The target was a DUF2750 domain-containing protein from Oceanospirillaceae.

Target sequence: MRFTPYDEEYAAVPELRGAELLDYFLLRAFETEEVWSLREGKDWMIRDASEHRVMSLWPYKRYASDAALDIWQSGRPDAVALEYFLEDIIPELIADNILFDVMPRNGETGFLISPQKLASIFEGMMDAGEYRLDG

Starting nanobody (VHH) binder, numbered sequentially along the chain: DVQLVESGGGLVQPGGSLRLSCAASESISNINLLAWYRQGPGEQRELVAVIFSKGGAFYADSVKGRFTISRDNAKNMVYLLMSNLRPEDTAVYYCNRVYRGPWGQGTQVTVSS

Structure prediction before any mutation:
Amino acid sequence: MRFTPYDEEYAAVPELRGAELLDYFLLRAFETEEVWSLREGKDWMIRDASEHRVMSLWPYKRYASDAALDIWQSGRPDAVALEYFLEDIIPELIADNILFDVMPRNGETGFLISPQKLASIFEGMMDAGEYRLDG
Amino acid sequence: DVQLVESGGGLVQPGGSLRLSCAASESISNINLLAWYRQGPGEQRELVAVIFSKGGAFYADSVKGRFTISRDNAKNMVYLLMSNLRPEDTAVYYCNRVYRGPWGQGTQVTVSS
Repeated sequence: MRFTPYDEEYAAVPELRGAELLDYFLLRAFETEEVWSLREGKDWMIRDASEHRVMSLWPYKRYASDAALDIWQSGRPDAVALEYFLEDIIPELIADNILFDVMPRNGETGFLISPQKLASIFEGMMDAGEYRLDG
Repeated sequence: DVQLVESGGGLVQPGGSLRLSCAASESISNINLLAWYRQGPGEQRELVAVIFSKGGAFYADSVKGRFTISRDNAKNMVYLLMSNLRPEDTAVYYCNRVYRGPWGQGTQVTVSS
């Protein structure tokens, strides 16, 4: 089980766009069984983005740390187990109409997805192993 | 659904080369991420190489510098060029969309003197 990106992997991430960012996150978060985000004090960092509130997600600490050093300096990288994320965190966020920003990097927005949709994707991966983003 | 069929495996001596092919039943232009996996005897299936829709790629450390993944969207093909093969590369190799079923039958690569 790997908890840091390979060197070539890390170098390639800035070129990922759109659904590639989600696919990459799913690949690595399912393997590590953990999800990274940023905390502000005891709470998860939730940001305003136009008409939405967003919580950032990464599959590795390194990406969360990169983001904190740049524009989210009040944020502290922290992880949760994937099971806890799906069972406890996602249900609380649904009521608040919070979207996930998956793999933001280099100051750019990642892939925006609802907690309901992300949970559905992970459930499909665990049950049948089949999922299509555009299907 | 897109069906992915692996071929090109075989028996090869250490230091040898093989090119694996993965033929898709439909267009792969809309598939963002394609990958090669392998599973050795009594082992879990492991990721070997990933290629993104625009041609970026990354590799497991165990194969870095020896394997090259590529894709040809016009021909609906994904390739894995394997060189300087070692006995520990012996496995069934699978082509798939990022951990999504169904898995094909794979293609056997055996590296033995």

All structures and binding outcomes described here were computational predictions, and none was measured experimentally.

Following F52H, the target was predicted to be bound far more weakly than by the starting sequence, which remained the parent. In the binder's CDR2, Phe52 had rested against target Leu16, whereas the histidine candidate could not be placed reliably on the target. A smaller, more polar ring was presumably a poor partner for the leucine side chain.

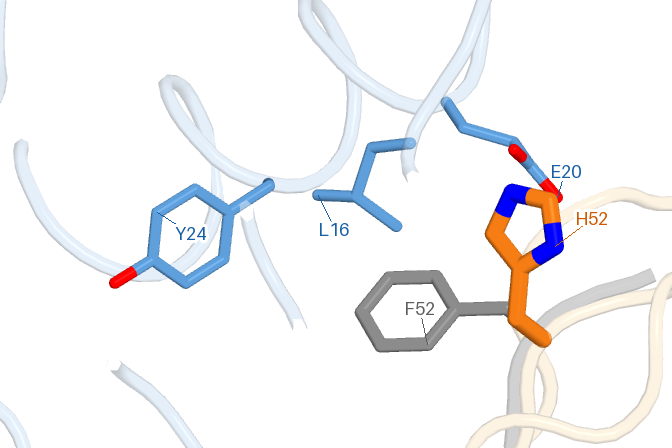
F52H overlaid on the parent's pose near target Leu16, Glu20 and Tyr24, with the old side chain in gray, the new one in orange and target residues in blue. Each close-up shows one of several predicted models, with close polar atoms joined by dashes; the discussion ignores those that don't recur across predictions.

V50I probably impaired binding severely, according to the prediction, and was discarded. Val50 of the binder's CDR2 had only grazed target Leu27, yet lengthening it to isoleucine left no dependable model of the complex. So faint a contact did not explain the loss, although the position may have had little room for a different shape.

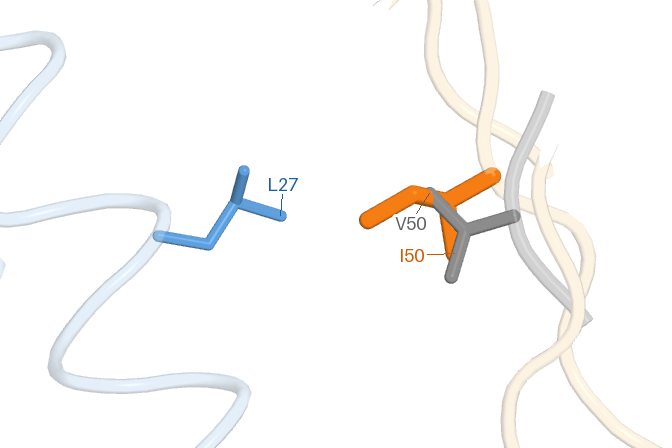
V50I shown beside target Leu27.

The F52R candidate was predicted to bind much less tightly than the parent sequence and was not kept. The binder's aromatic contact with target Leu16 gave way to an uncertain placement. Arginine might have been expected to pair with nearby target Glu20, but this result, like that for histidine, suggested a preference for a nonpolar ring.

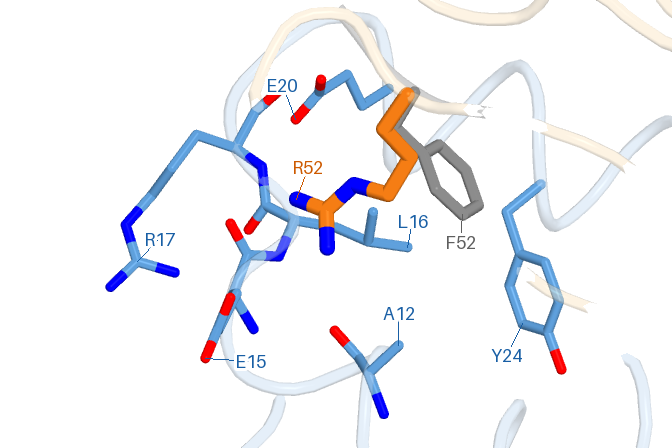
F52R superimposed on the parent's pose among target Glu15, Leu16, Arg17, Glu20 and Tyr24.

After R100F, the target was expected to be bound about as well as by the parent sequence, which was retained. Arg100 in the binder's CDR3 had formed a salt bridge with target Asp23, while phenylalanine found no lasting partner. Elsewhere, binder Phe52 gained contact with target Tyr24, binder Asp61 formed a backbone hydrogen bond with target Tyr6, and binder Tyr99 shifted from target Phe30 to Asp23, although binder Lys64 parted from target Glu8. The salt bridge appeared either to contribute little or to be offset by these adjustments.

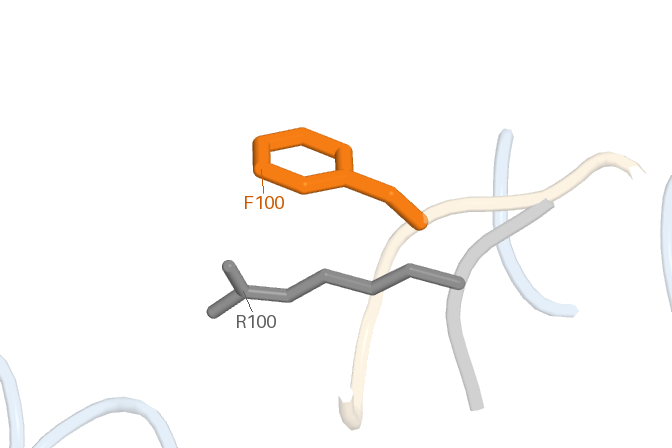
R100F with the parent overlaid on the candidate's pose and no target residue near enough to draw.

Together, S53V and F58R caused a large predicted loss of binding, and neither was carried forward. In the parent's CDR2, Ser53 had hydrogen-bonded to target Glu20, and Phe58 had lain against target Tyr6, Glu8, Glu9 and Tyr24. No trustworthy complex emerged for the candidate. Valine lacked the hydroxyl and arginine replaced a broad ring with a flexible, charged chain, so either mutation or both could have been responsible.

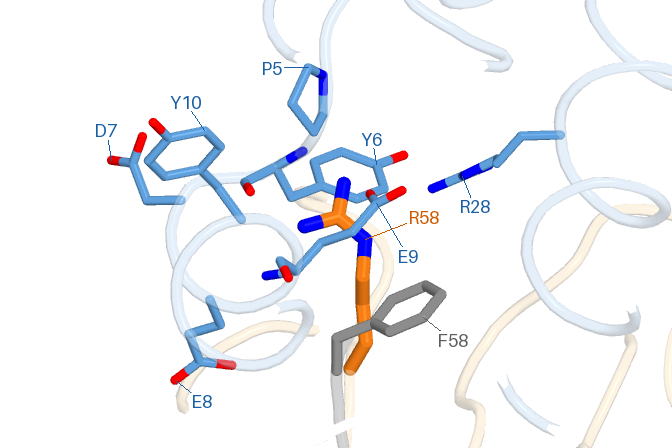
F58R laid onto the parent's pose near target Tyr6, Glu8, Glu9 and Arg28.

The Y99I candidate was computed to bind about as tightly as the parent sequence and did not replace it. Tyr99 of the binder's CDR3 had contacted target Phe30, whereas isoleucine settled against target Asp23, Leu26 and Met125. Binder Asn32 also reached target Asp23, and binder Leu47 lost contact with target Leu27. One largely hydrophobic arrangement seemed to have been traded for another of similar value.

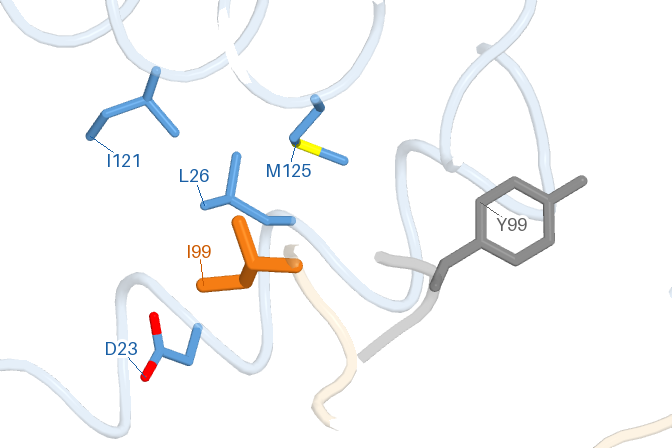
Y99I near target Asp23, Leu26, Ile121 and Met125, with the parent overlaid on the candidate's pose.

Following K54S, the target was predicted to be bound better than before, and this candidate became the parent sequence. Lys54 in the binder's CDR2 had hardly reached target Glu20, but serine engaged it through both backbone and side-chain hydrogen bonds. A short hydroxyl-bearing residue plausibly suited this carboxylate better than a long, mobile lysine, despite the latter's complementary charge. Binder Asn32, Leu33 and Phe52 also gained contacts with target Asp23, Leu27 and Tyr24, respectively, while binder Leu47 separated from target Leu27 and binder Tyr99 from target Phe30.

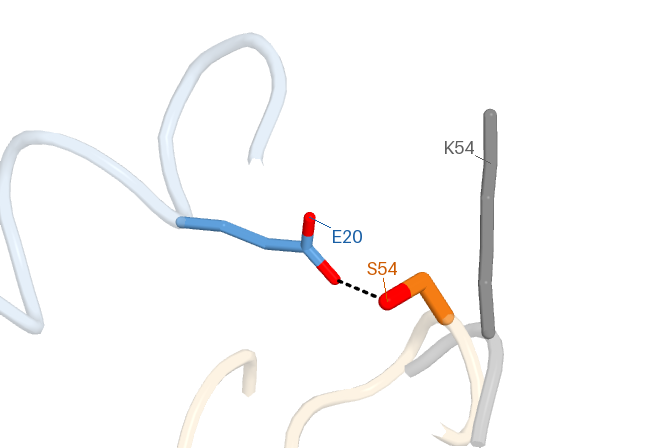
K54S shown with target Glu20.

F58K sharply impaired predicted binding relative to the new parent sequence and was dropped. Binder Phe58 had still been nestled among target Tyr6, Glu8, Glu9 and Tyr24, but with lysine the binding arrangement became uncertain. The neighboring acidic residues apparently did not make a positive charge an adequate substitute for aromatic packing.

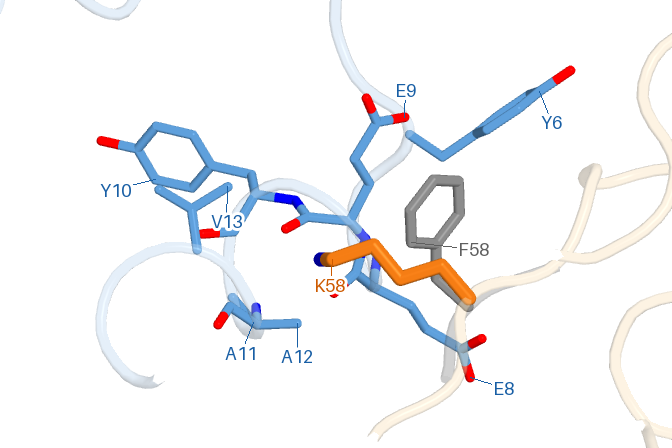
F58K superimposed on the parent's pose near target Tyr6, Glu8, Glu9 and Tyr10.

The V50N candidate was expected to bind far less tightly than the parent sequence and was set aside. Binder Val50 had made only marginal contact with target Leu27, and the asparagine candidate yielded no reliable complex. Since both a larger hydrophobic residue and a polar one fared badly, valine may have helped to hold CDR2 in shape, a role that its target contact could not establish.

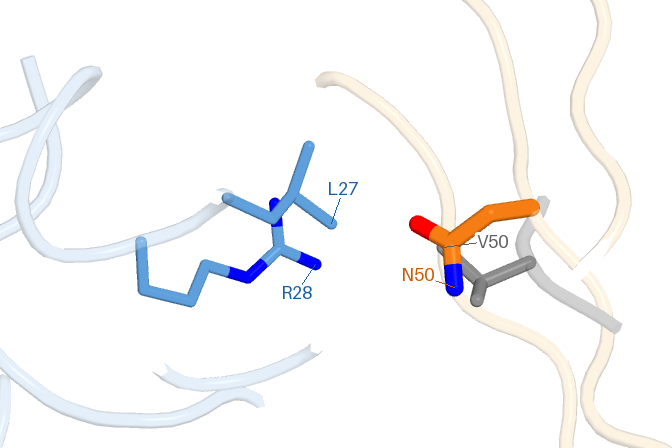
V50N shown near target Leu27 and Arg28.

With F52R and F58G combined, the target was predicted to be bound much worse than by the parent sequence, which stayed in place. Binder Phe52 had by then been lying against target Leu16, Glu20 and Tyr24, and binder Phe58 against target Tyr6, Glu8, Glu9 and Tyr24. Without these rings, the candidate could not be positioned with any certainty. F52R alone had been damaging in the earlier parent, so the effect of the glycine could not be separated out.

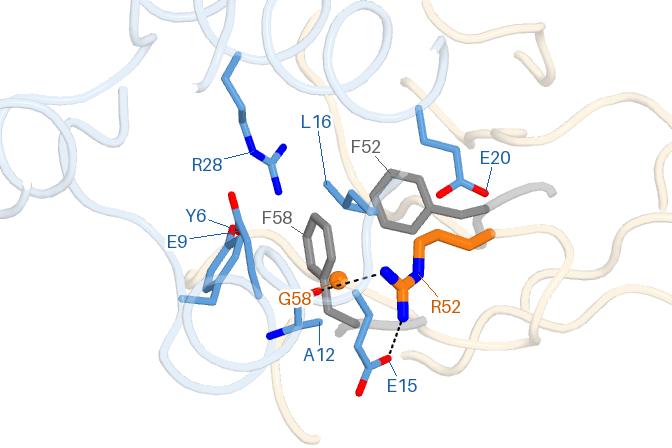
F52R and F58G shown with target Tyr6, Glu9, Leu16, Glu20 and Arg28.

V98I made essentially no difference to predicted binding and was not adopted. Val98 in the binder's CDR3 had contacted target Leu26 and Leu27, and isoleucine kept these partners while extending to target Asp23 and Met125. The wider contact brought no evident benefit, for reasons that the contacts themselves did not reveal.

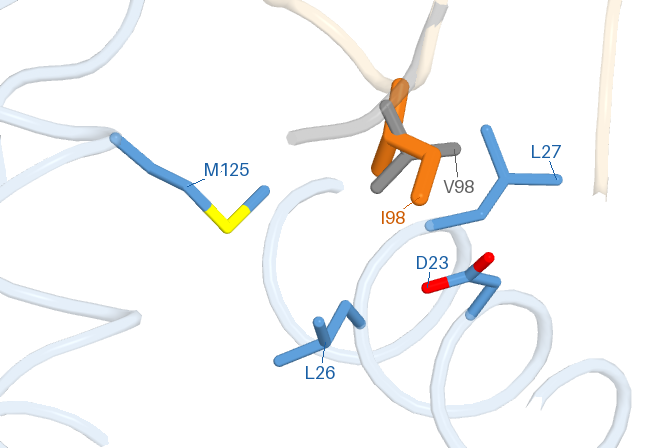
V98I shown among target Asp23, Leu26, Leu27 and Met125.

The F58Y candidate was computed to bind far more weakly than the parent sequence and was rejected. Tyrosine preserved the ring that binder Phe58 had set against target Tyr6, Glu8, Glu9 and Tyr24, yet no credible bound arrangement was obtained. The added hydroxyl may have crowded the site or been costly to bury, implying that an aromatic ring alone was not sufficient.

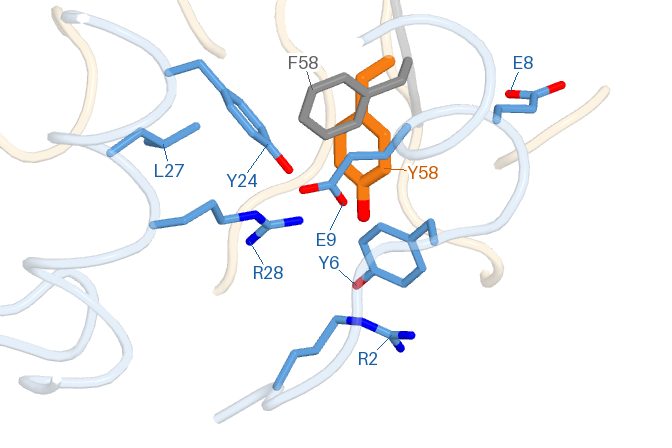
F58Y overlaid on the parent's pose among target Tyr6, Glu8, Glu9, Tyr24 and Arg28.

Following V98G and R100L, the target was predicted to be bound far better, and both mutations joined K54S in the parent sequence. Binder Val98 had leaned on target Leu26 and Leu27, whereas glycine only skimmed target Leu27 and Met125. Binder Arg100, which in the outgoing parent merely brushed target Glu130, became a leucine seated against target Asp23 and Met125. Binder Leu47, Phe58 and Tyr99 gained contacts with target Leu27, Arg28 and Phe30, respectively, while binder Ala60 lost target Tyr6. Glycine may have given CDR3 the freedom to bring leucine onto the target's helices, but neither mutation was tested alone.

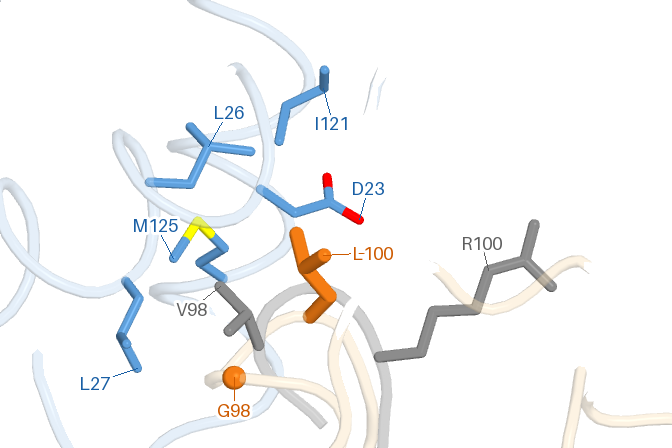
V98G and R100L shown with target Asp23, Leu26, Leu27, Ile121 and Met125.

Y99F probably impaired binding, as modelled, and the parent sequence kept its tyrosine. In the altered CDR3, binder Tyr99 had lain against target Leu27, Phe30, Glu31 and Met125 and hydrogen-bonded to Glu31. Phenylalanine retained only a glancing contact with target Leu27, suggesting that the hydroxyl anchored the ring. The earlier tolerance of Y99I had been seen in a parent without this hydrogen bond.

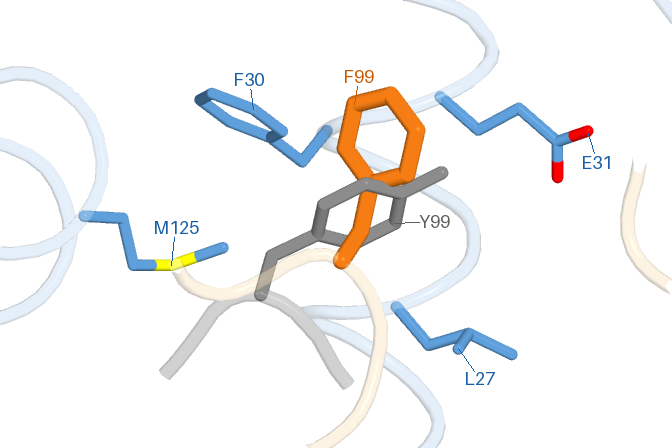
Y99F shown beside target Leu27, Phe30, Glu31 and Met125.

The F52L candidate was predicted to bind much less tightly than the parent sequence and was not retained. Binder Phe52 had spanned target Leu16 and Tyr24, whereas leucine contacted target Leu16 and Glu20. Binder Ser53 also lost its backbone hydrogen bond to target Glu20, and binder Asn32 and Phe58 lost contact with target Asp23 and Tyr6, respectively. A new salt bridge from binder Lys64 to target Glu8 did not compensate. Taken with histidine and arginine, this suggested that the site required the size and flat shape of phenylalanine as well as its hydrophobicity.

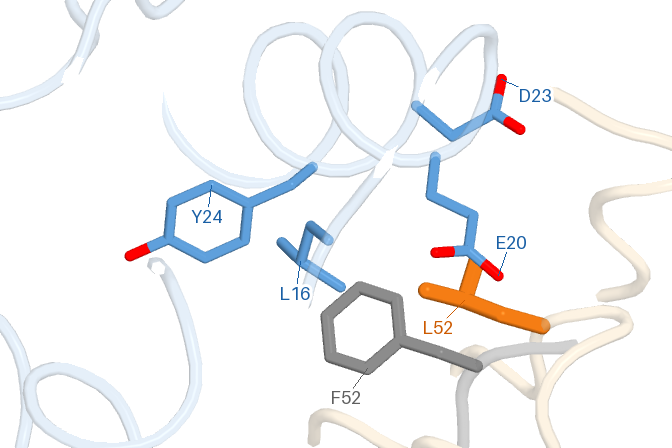
F52L shown among target Leu16, Glu20, Asp23 and Tyr24.

After G101S, the target was expected to be bound better than by the parent sequence, and the mutation was carried forward. Both glycine and serine at this position in the binder's CDR3 made only slight contact with target Ala128, so direct contacts did not explain the gain. The adjacent binder Leu100 newly reached target Leu26, however, and serine may have helped indirectly by restricting the loop's backbone.

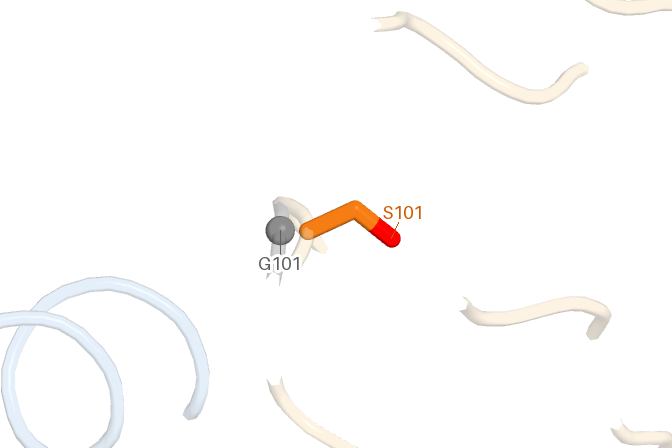
G101S shown with no target residue close enough to be drawn.

F58N greatly weakened predicted binding, leaving the parent sequence unchanged. Binder Phe58 had been in contact with target Tyr6, Glu8, Glu9, Tyr24 and Arg28, and the asparagine candidate had no well-defined position on the target. A small polar amide presumably could not replace the ring's nonpolar surface, in keeping with the other substitutions at this site.

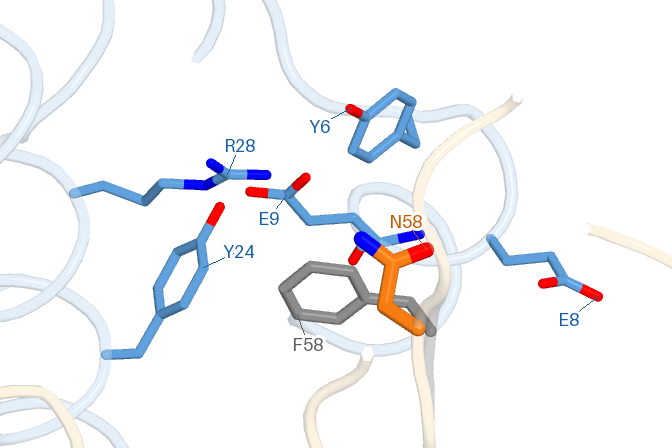
F58N laid onto the parent's pose among target Tyr6, Glu8, Glu9, Tyr24 and Arg28.

The best design overall carried K54S, V98G, R100L and G101S. It was predicted to bind far better than the starting nanobody, and its interface was modelled with confidence.

Final binder sequence: DVQLVESGGGLVQPGGSLRLSCAASESISNINLLAWYRQGPGEQRELVAVIFSSGGAFYADSVKGRFTISRDNAKNMVYLLMSNLRPEDTAVYYCNRGYLSPWGQGTQVTVSS

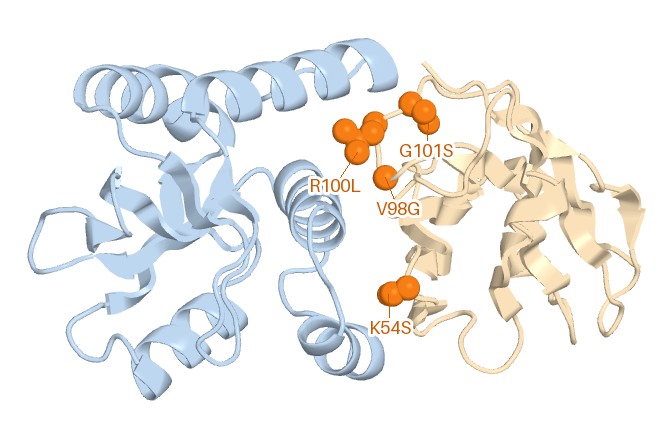
The whole final complex, with the target in pale blue, the binder in pale orange and the side chains that differ from the start as orange spheres.

Taken together, the predictions favored a binder with phenylalanines at CDR2 positions 52 and 58, the former against target Leu16 and Tyr24 and the latter among target Tyr6, Glu8, Glu9, Tyr24 and Arg28. Target Glu20 was best served by short hydrogen-bond donors, binder Ser53 and Ser54. In CDR3, the preferred arrangement combined Gly98 and Ser101 with a hydrophobic Leu100 against target Asp23, Leu26 and Met125. It also called for binder Tyr99, with its ring against target Leu27, Phe30 and Met125 and its hydroxyl available to target Glu31. Binder Asn32 and Leu33 in CDR1 and Asp61, Lys64 and Trp103 in the framework completed the interface, although their preferences were not tested.

The predictions disfavored every replacement tried for binder Val50, Phe52 or Phe58, even conservative ones, as well as removal of the binder's Tyr99 hydroxyl once it had a partner. Although much of this target surface was acidic, they favored closely fitted nonpolar side chains and well-placed hydroxyls over positive charges introduced at the expense of the aromatic rings.